The target was biogenesis of lysosome-related organelles complex 1 subunit 7 from Chlorella, possibly a single domain of it. Its site was a long helical surface, largely hydrophobic but interspersed with charged side chains.

Target sequence: MSTGAGPPQGGASPPLQGSPGGVITVVNSTARQVDAVEQQLQALASALTHGGGAQAATLRHLELFEAAVQGLKESAEDAVARRDELLLAAKRLALELRGLDLLAGHVQAVHELVRKLEAQAAEVIRSAGSGGAVR

Starting minibinder, 67 residues: MNEEIKKKAIRITNIFIDFAEELIEELEEELEDDELEEEEEEAIENLIAKLKSAIEIGKYVLELANA

Predicted complex (target, then binder):
């Protein structure tokens, strides 16, 4: 079972690989654990279908399956713990983004003020030139 | 003859299925978040698809073990 067909590299943007423990990293790690579980489930189904003739081999597959399930549980438990950390980080980021929105609003207000001042200066120049036009 | 092995297979497979179904529910709630980037959304959808596939194989294992 190949890792799922992730999207083709759809642009110049790299995957989100810059931060260990980011959402994509945790999700992809969990997906690899699910792949491991699925592989062991398929092996177990095959062993059961063939009549379980090799009990030692079937028991070995069960041990690998149990280990894969335990690995998945640990990955998900890590994801829950990281989810709590990510929620806290997301709250901090949301506060920073609200600050950035306020800053963007301030920049827009300053830009609008500069635009108004430029218009007023142009009007003063136009009036001065109109009123005293002399060569 | 293989009853202990079948009992263990059933127990572990049910544990996996119950856990995987819970995980799918949580992931589906995450997909309702409009703040997800496209790549995050695709990764979550991929994980859900893998979980659903593994659950179906797990149900097949249960049928074989209970047969």
């Amino acid at each position: 079972m190949s890792t799922g067909a992730g999207p083709p590299q759809g642009g110049a943007s790299p995957p989100l690989q810059g931060s260990p423990g980011g959402v994509i990293t945790v999700v992809n790690s969990t997906a690899r654990q699910v792949d491991a579980v699925e592989q062991q489930l398929q092996a177990l189904a095959s062993a059961l279908t063939h009549g379980g003739g090799a009990q030692a081999a079937t028991l070995r597959h069960l041990e690998l399956f149990e280990a894969a399930v335990q690995g998945l549980k640990e990955s998900a438990e890590d994801a829950v713990a990281r989810r709590d950390e990510l929620l806290l980080a997301a709250k901090r980021l949301a506060l920073e983004l609200r600050g950035l929105d306020l800053l963007a609003g301030h920049v827009q207000a300053v830009h609008e003020l500069v635009r108004k001042l430029e218009a007023q200066a142009a009007e003063v120049i136009r009036s001065a030139g109109s009123g005293g036009a002399v060569r | 003859m293989n009853e202990e092995i079948k009992k263990k297979a059933i127990r572990i497979t049910n544990i996996f299925i119950d856990f995987a179904e819970e995980l799918i529910e949580e992931l589906e709630e995450e997909l309702e978040d409009d703040e997800l980037e496209e790549e995050e959304e695709e990764a979550i959808e991929n994980l859900i698809a893998k979980l659903k596939s593994a659950i179906e194989i797990g149900k097949y294992v249960l049928e074989l073990a209970n047969a």

Binder helix 1 contacted mainly the target stretch from L62 to R83, while helix 2 ran along target V23 to L48. Each step applied one or more swaps to the reference, the best binder so far. All structures, gains, losses and neutral effects described here were computed rather than measured.

Introduced into the starting binder, M1->Q was predicted to be neutral for binding. The methionine, in the N-terminal loop, had only grazed target Q55, and glutamine found no lasting partner, so there was probably little to lose.

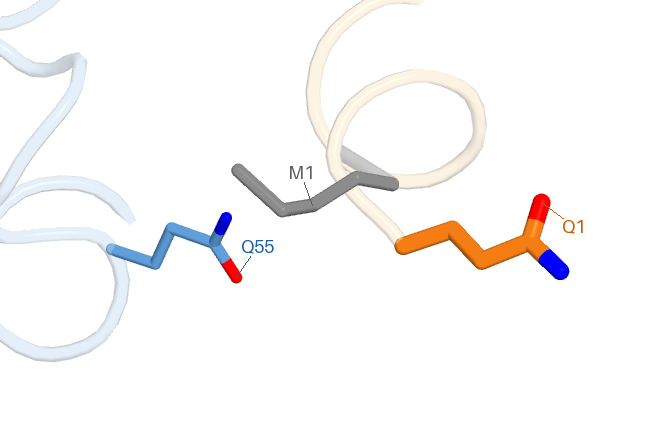
M1->Q near target Q55, with the old side chain in gray, the new one in orange and target residues in blue. In every panel, a dashed line is a polar contact in that particular model; some don't hold up in repeat predictions, and the text doesn't count them.

Predicted affinity following E39->N/K50->R was maintained. On helix 2, asparagine rested against target I24, which glutamate had only brushed. Although the pose shifted, arginine preserved lysine's positive charge, its contact with target A31 and its salt bridge to D35.

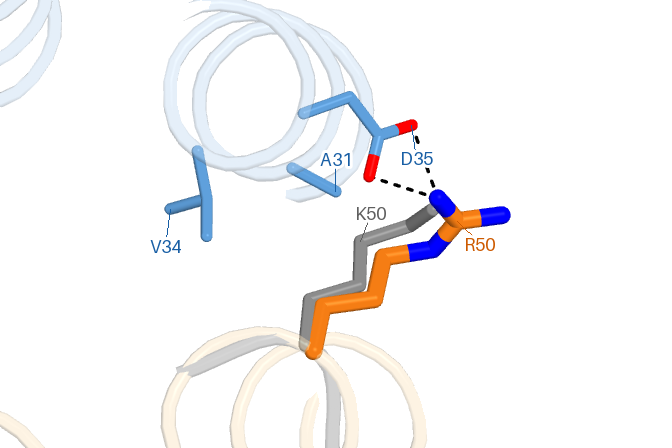
K50->R with target A31, V34 and D35, the old binder overlaid on the new pose.

Against the reference, E39->V/Y60->R was computed to be equivalent. Valine settled against target I24 and binder K50 reached target V34, while arginine gave up the tyrosine's contact with target A45. These changes may have been minor or may have offset each other.

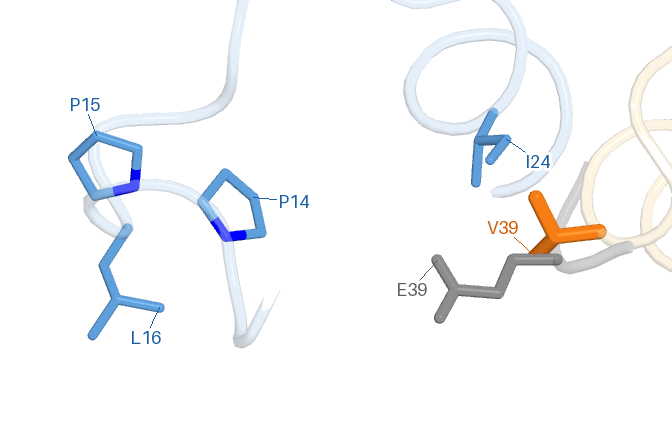
E39->V with target P14, P15, L16 and I24.

The model suggested that A65->R left affinity lower than before. Near the end of helix 2, alanine had lightly touched target L48. Arginine held no stable contact, and binder V61 lost target L41, although binder A9 gained target L44. A long, charged side chain probably suited this leucine-rich patch poorly, and the starting binder remained the reference.

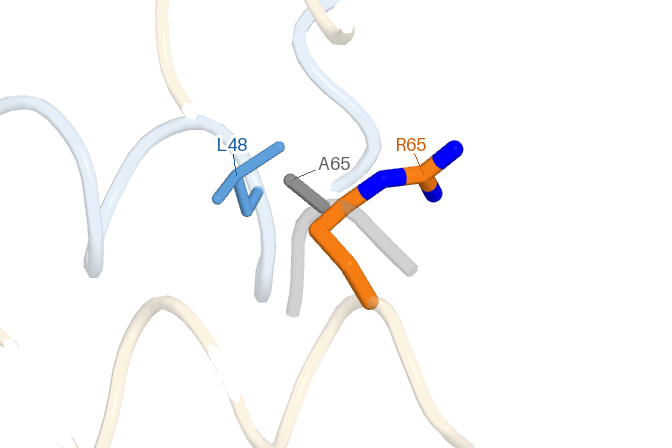
A65->R beside target L48.

Introduced into helix 1, I12->S was a predicted improvement for binding. Serine retained isoleucine's contacts with target F65 and E66 and added a hydrogen bond to E66. Binder F16 also gained target F65, and binder K50 gained target V34. A small hydroxyl-bearing residue plausibly complemented the carboxylate better than a branched hydrocarbon did. The swap was carried forward.

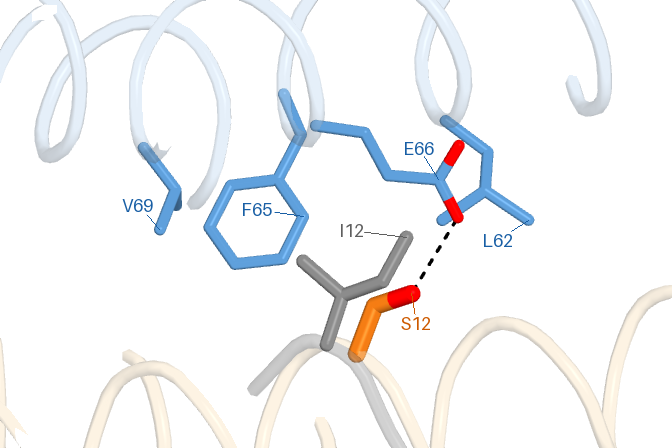
I12->S with target L62, F65, E66 and V69.

Modelled affinity after N2->S stayed about level with the new reference. The loop asparagine had hydrogen-bonded to target Q55, which the shorter serine scarcely reached, suggesting that this bond contributed little.

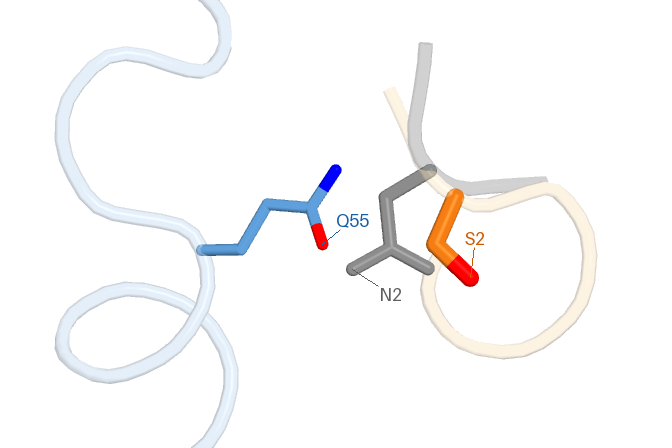
N2->S beside target Q55.

Compared with the reference, A9->D was computed to be worse. The helix 1 alanine had lain against target L62, and aspartate touched both L62 and L44 in a shifted pose. Despite new packing elsewhere, binder K8 lost its salt bridge and S12 its hydrogen bond to target E66. The likely costs were a charge placed among leucines and the loss of those polar links.

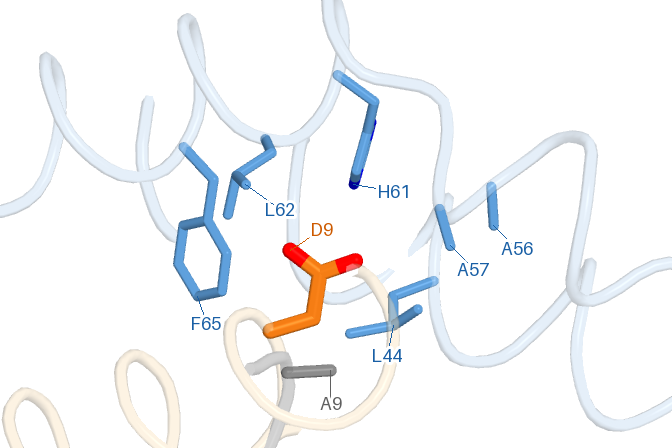
A9->D with target L44, H61, L62 and F65, the old binder overlaid on the new pose.

The model indicated that F16->N/Y60->V left affinity far lower than before. From helix 1, phenylalanine had spanned target V37, L41, F65, V69 and L72, whereas the small, polar asparagine reached only F65 and V69. Valine lost the tyrosine's contact with target A45. Since that contact had earlier appeared dispensable, removing F16 was the likelier cause, although it was not tested alone.

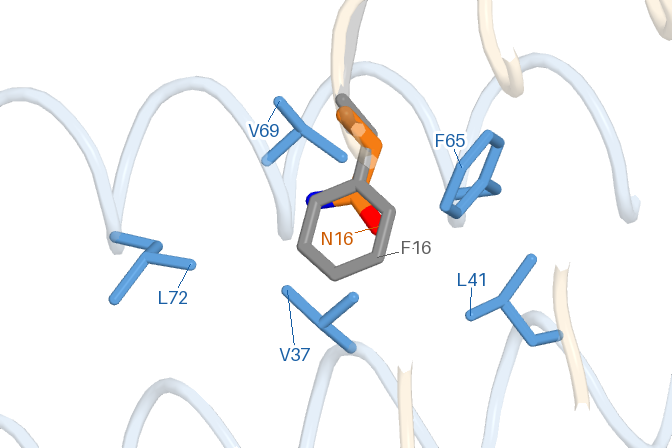
F16->N with target V37, L41, F65, V69 and L72.

Introduced into helix 2, E39->R was a neutral change for predicted binding. Arginine leaned on target I24 more than glutamate had, but neither this contact nor the reversed charge seemed to matter, as might be expected at the edge of an interface.

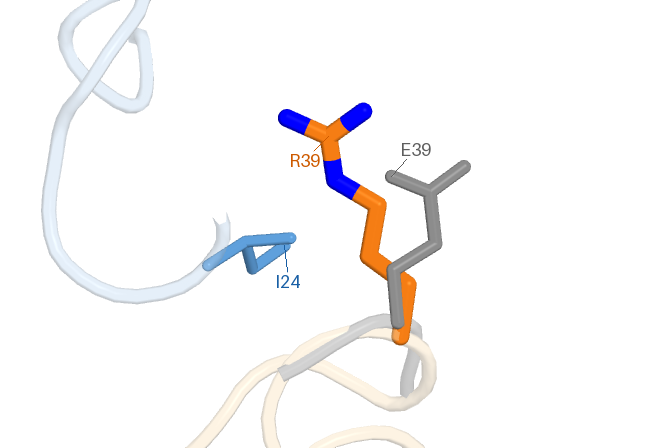
E39->R beside target I24.

Predicted affinity following K8->R/A65->L increased. On helix 1, arginine kept lysine's contact with target L62 and its salt bridge to E66. Leucine packed against target L48, which alanine had only skimmed, and binder M1 joined it there, while binder I5 lost target Q55. Fuller hydrophobic cover of L48 was a plausible explanation, but neither swap was isolated. Both entered the reference alongside S12.

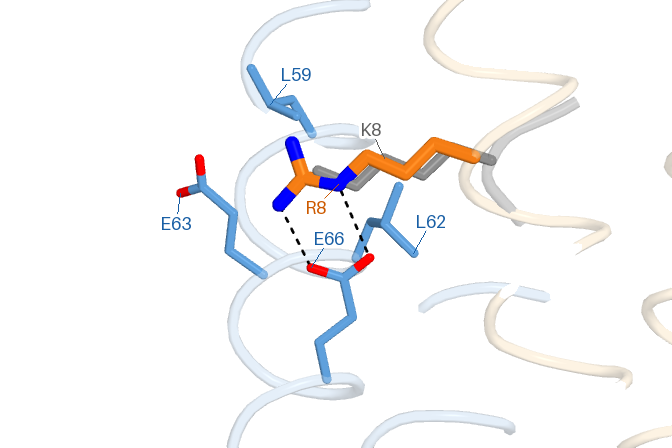
K8->R with target L59, L62, E63 and E66.

Set against this updated reference, I57->H was computed to be equivalent. On helix 2, histidine kept isoleucine's packing with target E38, L41 and Q42 and added hydrogen bonds to E38 and Q42. The cost of stripping water from polar groups may have cancelled their benefit.

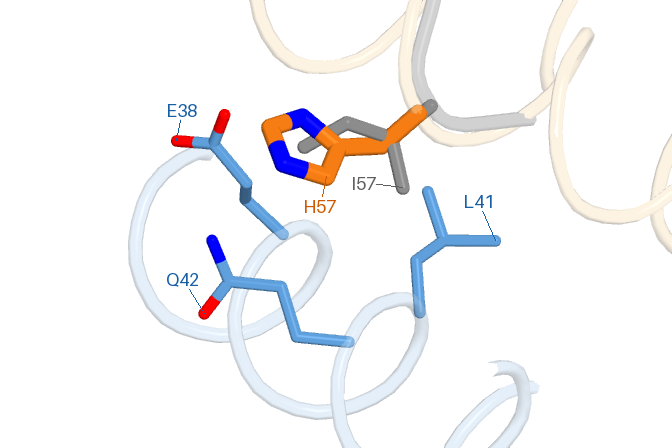
I57->H with target E38, L41 and Q42.

The model suggested that K50->L/L64->I left affinity about where it was. Leucine kept target A31 but lost V34 and the salt bridge to D35, while binder L47 picked up V34. Isoleucine preserved the hydrophobic contacts of binder L64 with target A45 and L48, although binder V61 lost target L44. The salt bridge appeared nonessential in this combination.

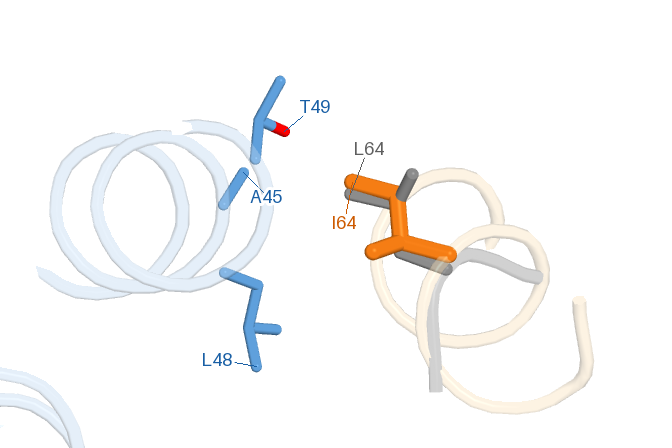
L64->I with target A45, L48 and T49.

Introduced together, L64->R/L65->Y were a large setback for predicted binding. Arginine only grazed target L48 and T49, where leucine had packed against A45 and L48. Tyrosine still met target L48, but binder M1 lost that contact and binder V61 lost target L44. The hydrophobic cluster at the end of helix 2 had apparently loosened, though each swap's share was uncertain.

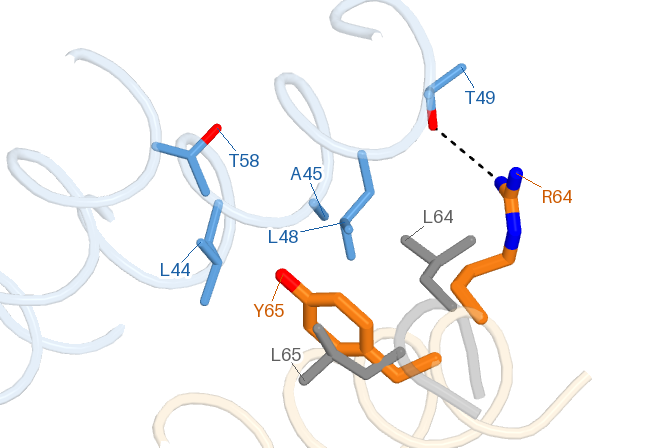
L64->R/L65->Y with target L44, A45, L48, T49 and T58.

Computed affinity following E40->P was maintained. Proline kept glutamate's contact with target I24 but not with V23. Proline usually disrupts helices, and its position toward the start of helix 2 may have made it tolerable.

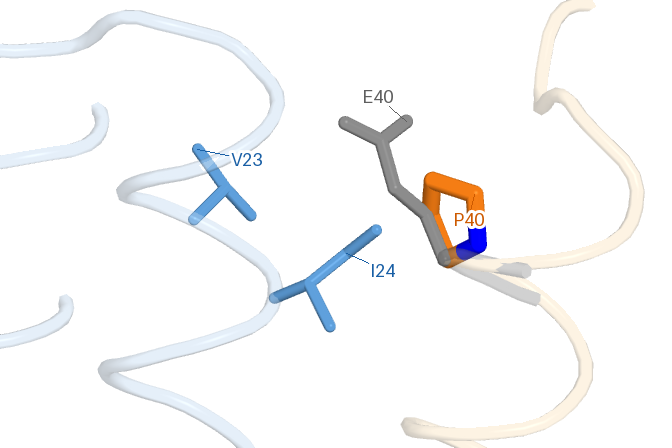
E40->P with target V23 and I24.

Relative to the reference, A43->T was predicted to be equivalent. On helix 2, threonine retained alanine's contact with target V27 and also reached I24, as did binder E39. Once again, extra packing on I24 brought no evident benefit.

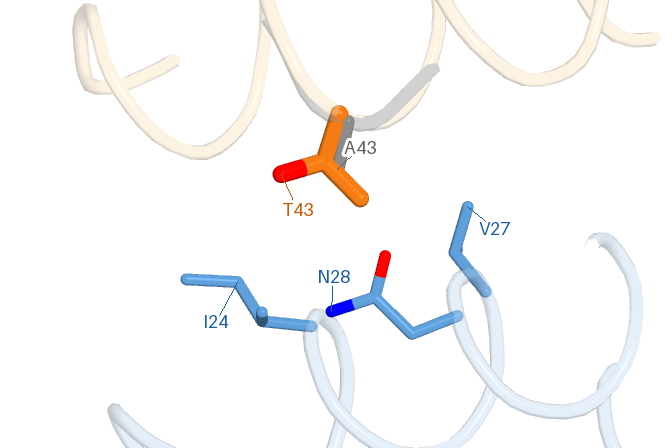
A43->T with target I24, V27 and N28, the old binder overlaid on the new pose.

According to the model, S12->I left affinity lower than before. The restored isoleucine touched target L62 as well as F65 and E66, but could not hydrogen-bond to E66. This reversal supported the inference that a small polar side chain served better here than added hydrophobic bulk.

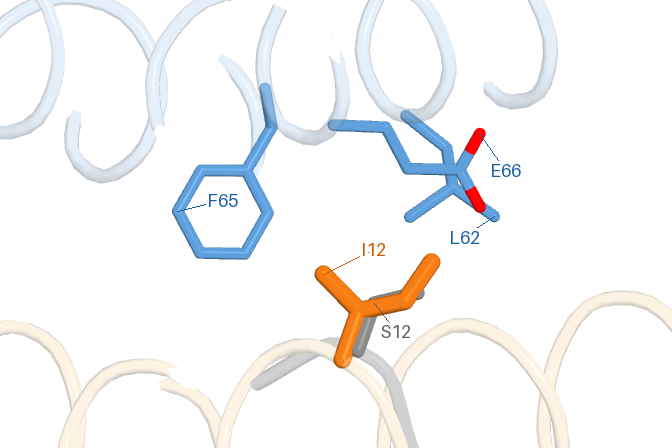
S12->I with target L62, F65 and E66.

Introduced into the reference, E39->G/L65->Y was a predicted setback for binding. Glycine, like glutamate, hardly met target I24. Tyrosine kept leucine's contact with target L48 and added L44, which binder V61 lost. The ring may have crowded V61, or flexible glycine may have weakened helix 2; the contacts did not settle which.

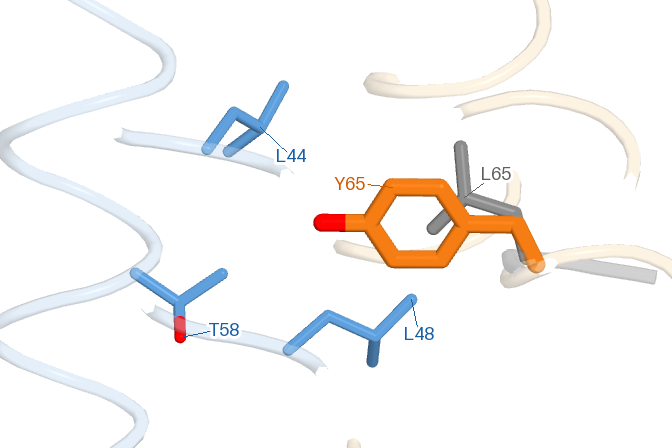
L65->Y with target L44, L48 and T58.

The best design overall carried K8->R/I12->S/A65->L and none of the neutral or unfavorable swaps. It was predicted to bind far better than the starting binder, and its interface was modelled with confidence.

Final sequence: MNEEIKKRAIRSTNIFIDFAEELIEELEEELEDDELEEEEEEAIENLIAKLKSAIEIGKYVLELLNA

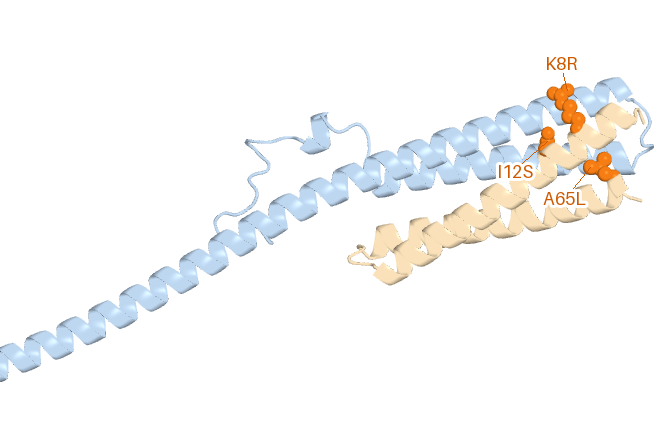
The final complex, with the target in pale blue, the binder in pale orange and side chains that differ from the start as orange spheres.

On binder helix 1, the predictions favored a large hydrophobic ring at position 16, facing target V37, L41, F65, V69 and L72. They also favored a small hydrogen-bond donor at 12 and retained a positive side chain at 8, both engaging target E66. On helix 2, they favored aliphatic residues around target L44, A45 and L48: valine at 61, leucine or isoleucine at 64, and leucine at 65, although this evidence came mostly from paired swaps. Binder F19, L47 and L51 supplied further packing and E30 paired with target R83, but these, like V61, were never varied.

Binder positions 1, 2, 39, 40, 43, 50, 57 and 60 each tolerated at least one substitution without predicted gain. The predictions disfavored a negative charge at 9, isoleucine at 12 and arginine at 65, along with combinations that placed a small polar residue at 16, a charge at 64 or tyrosine at 65.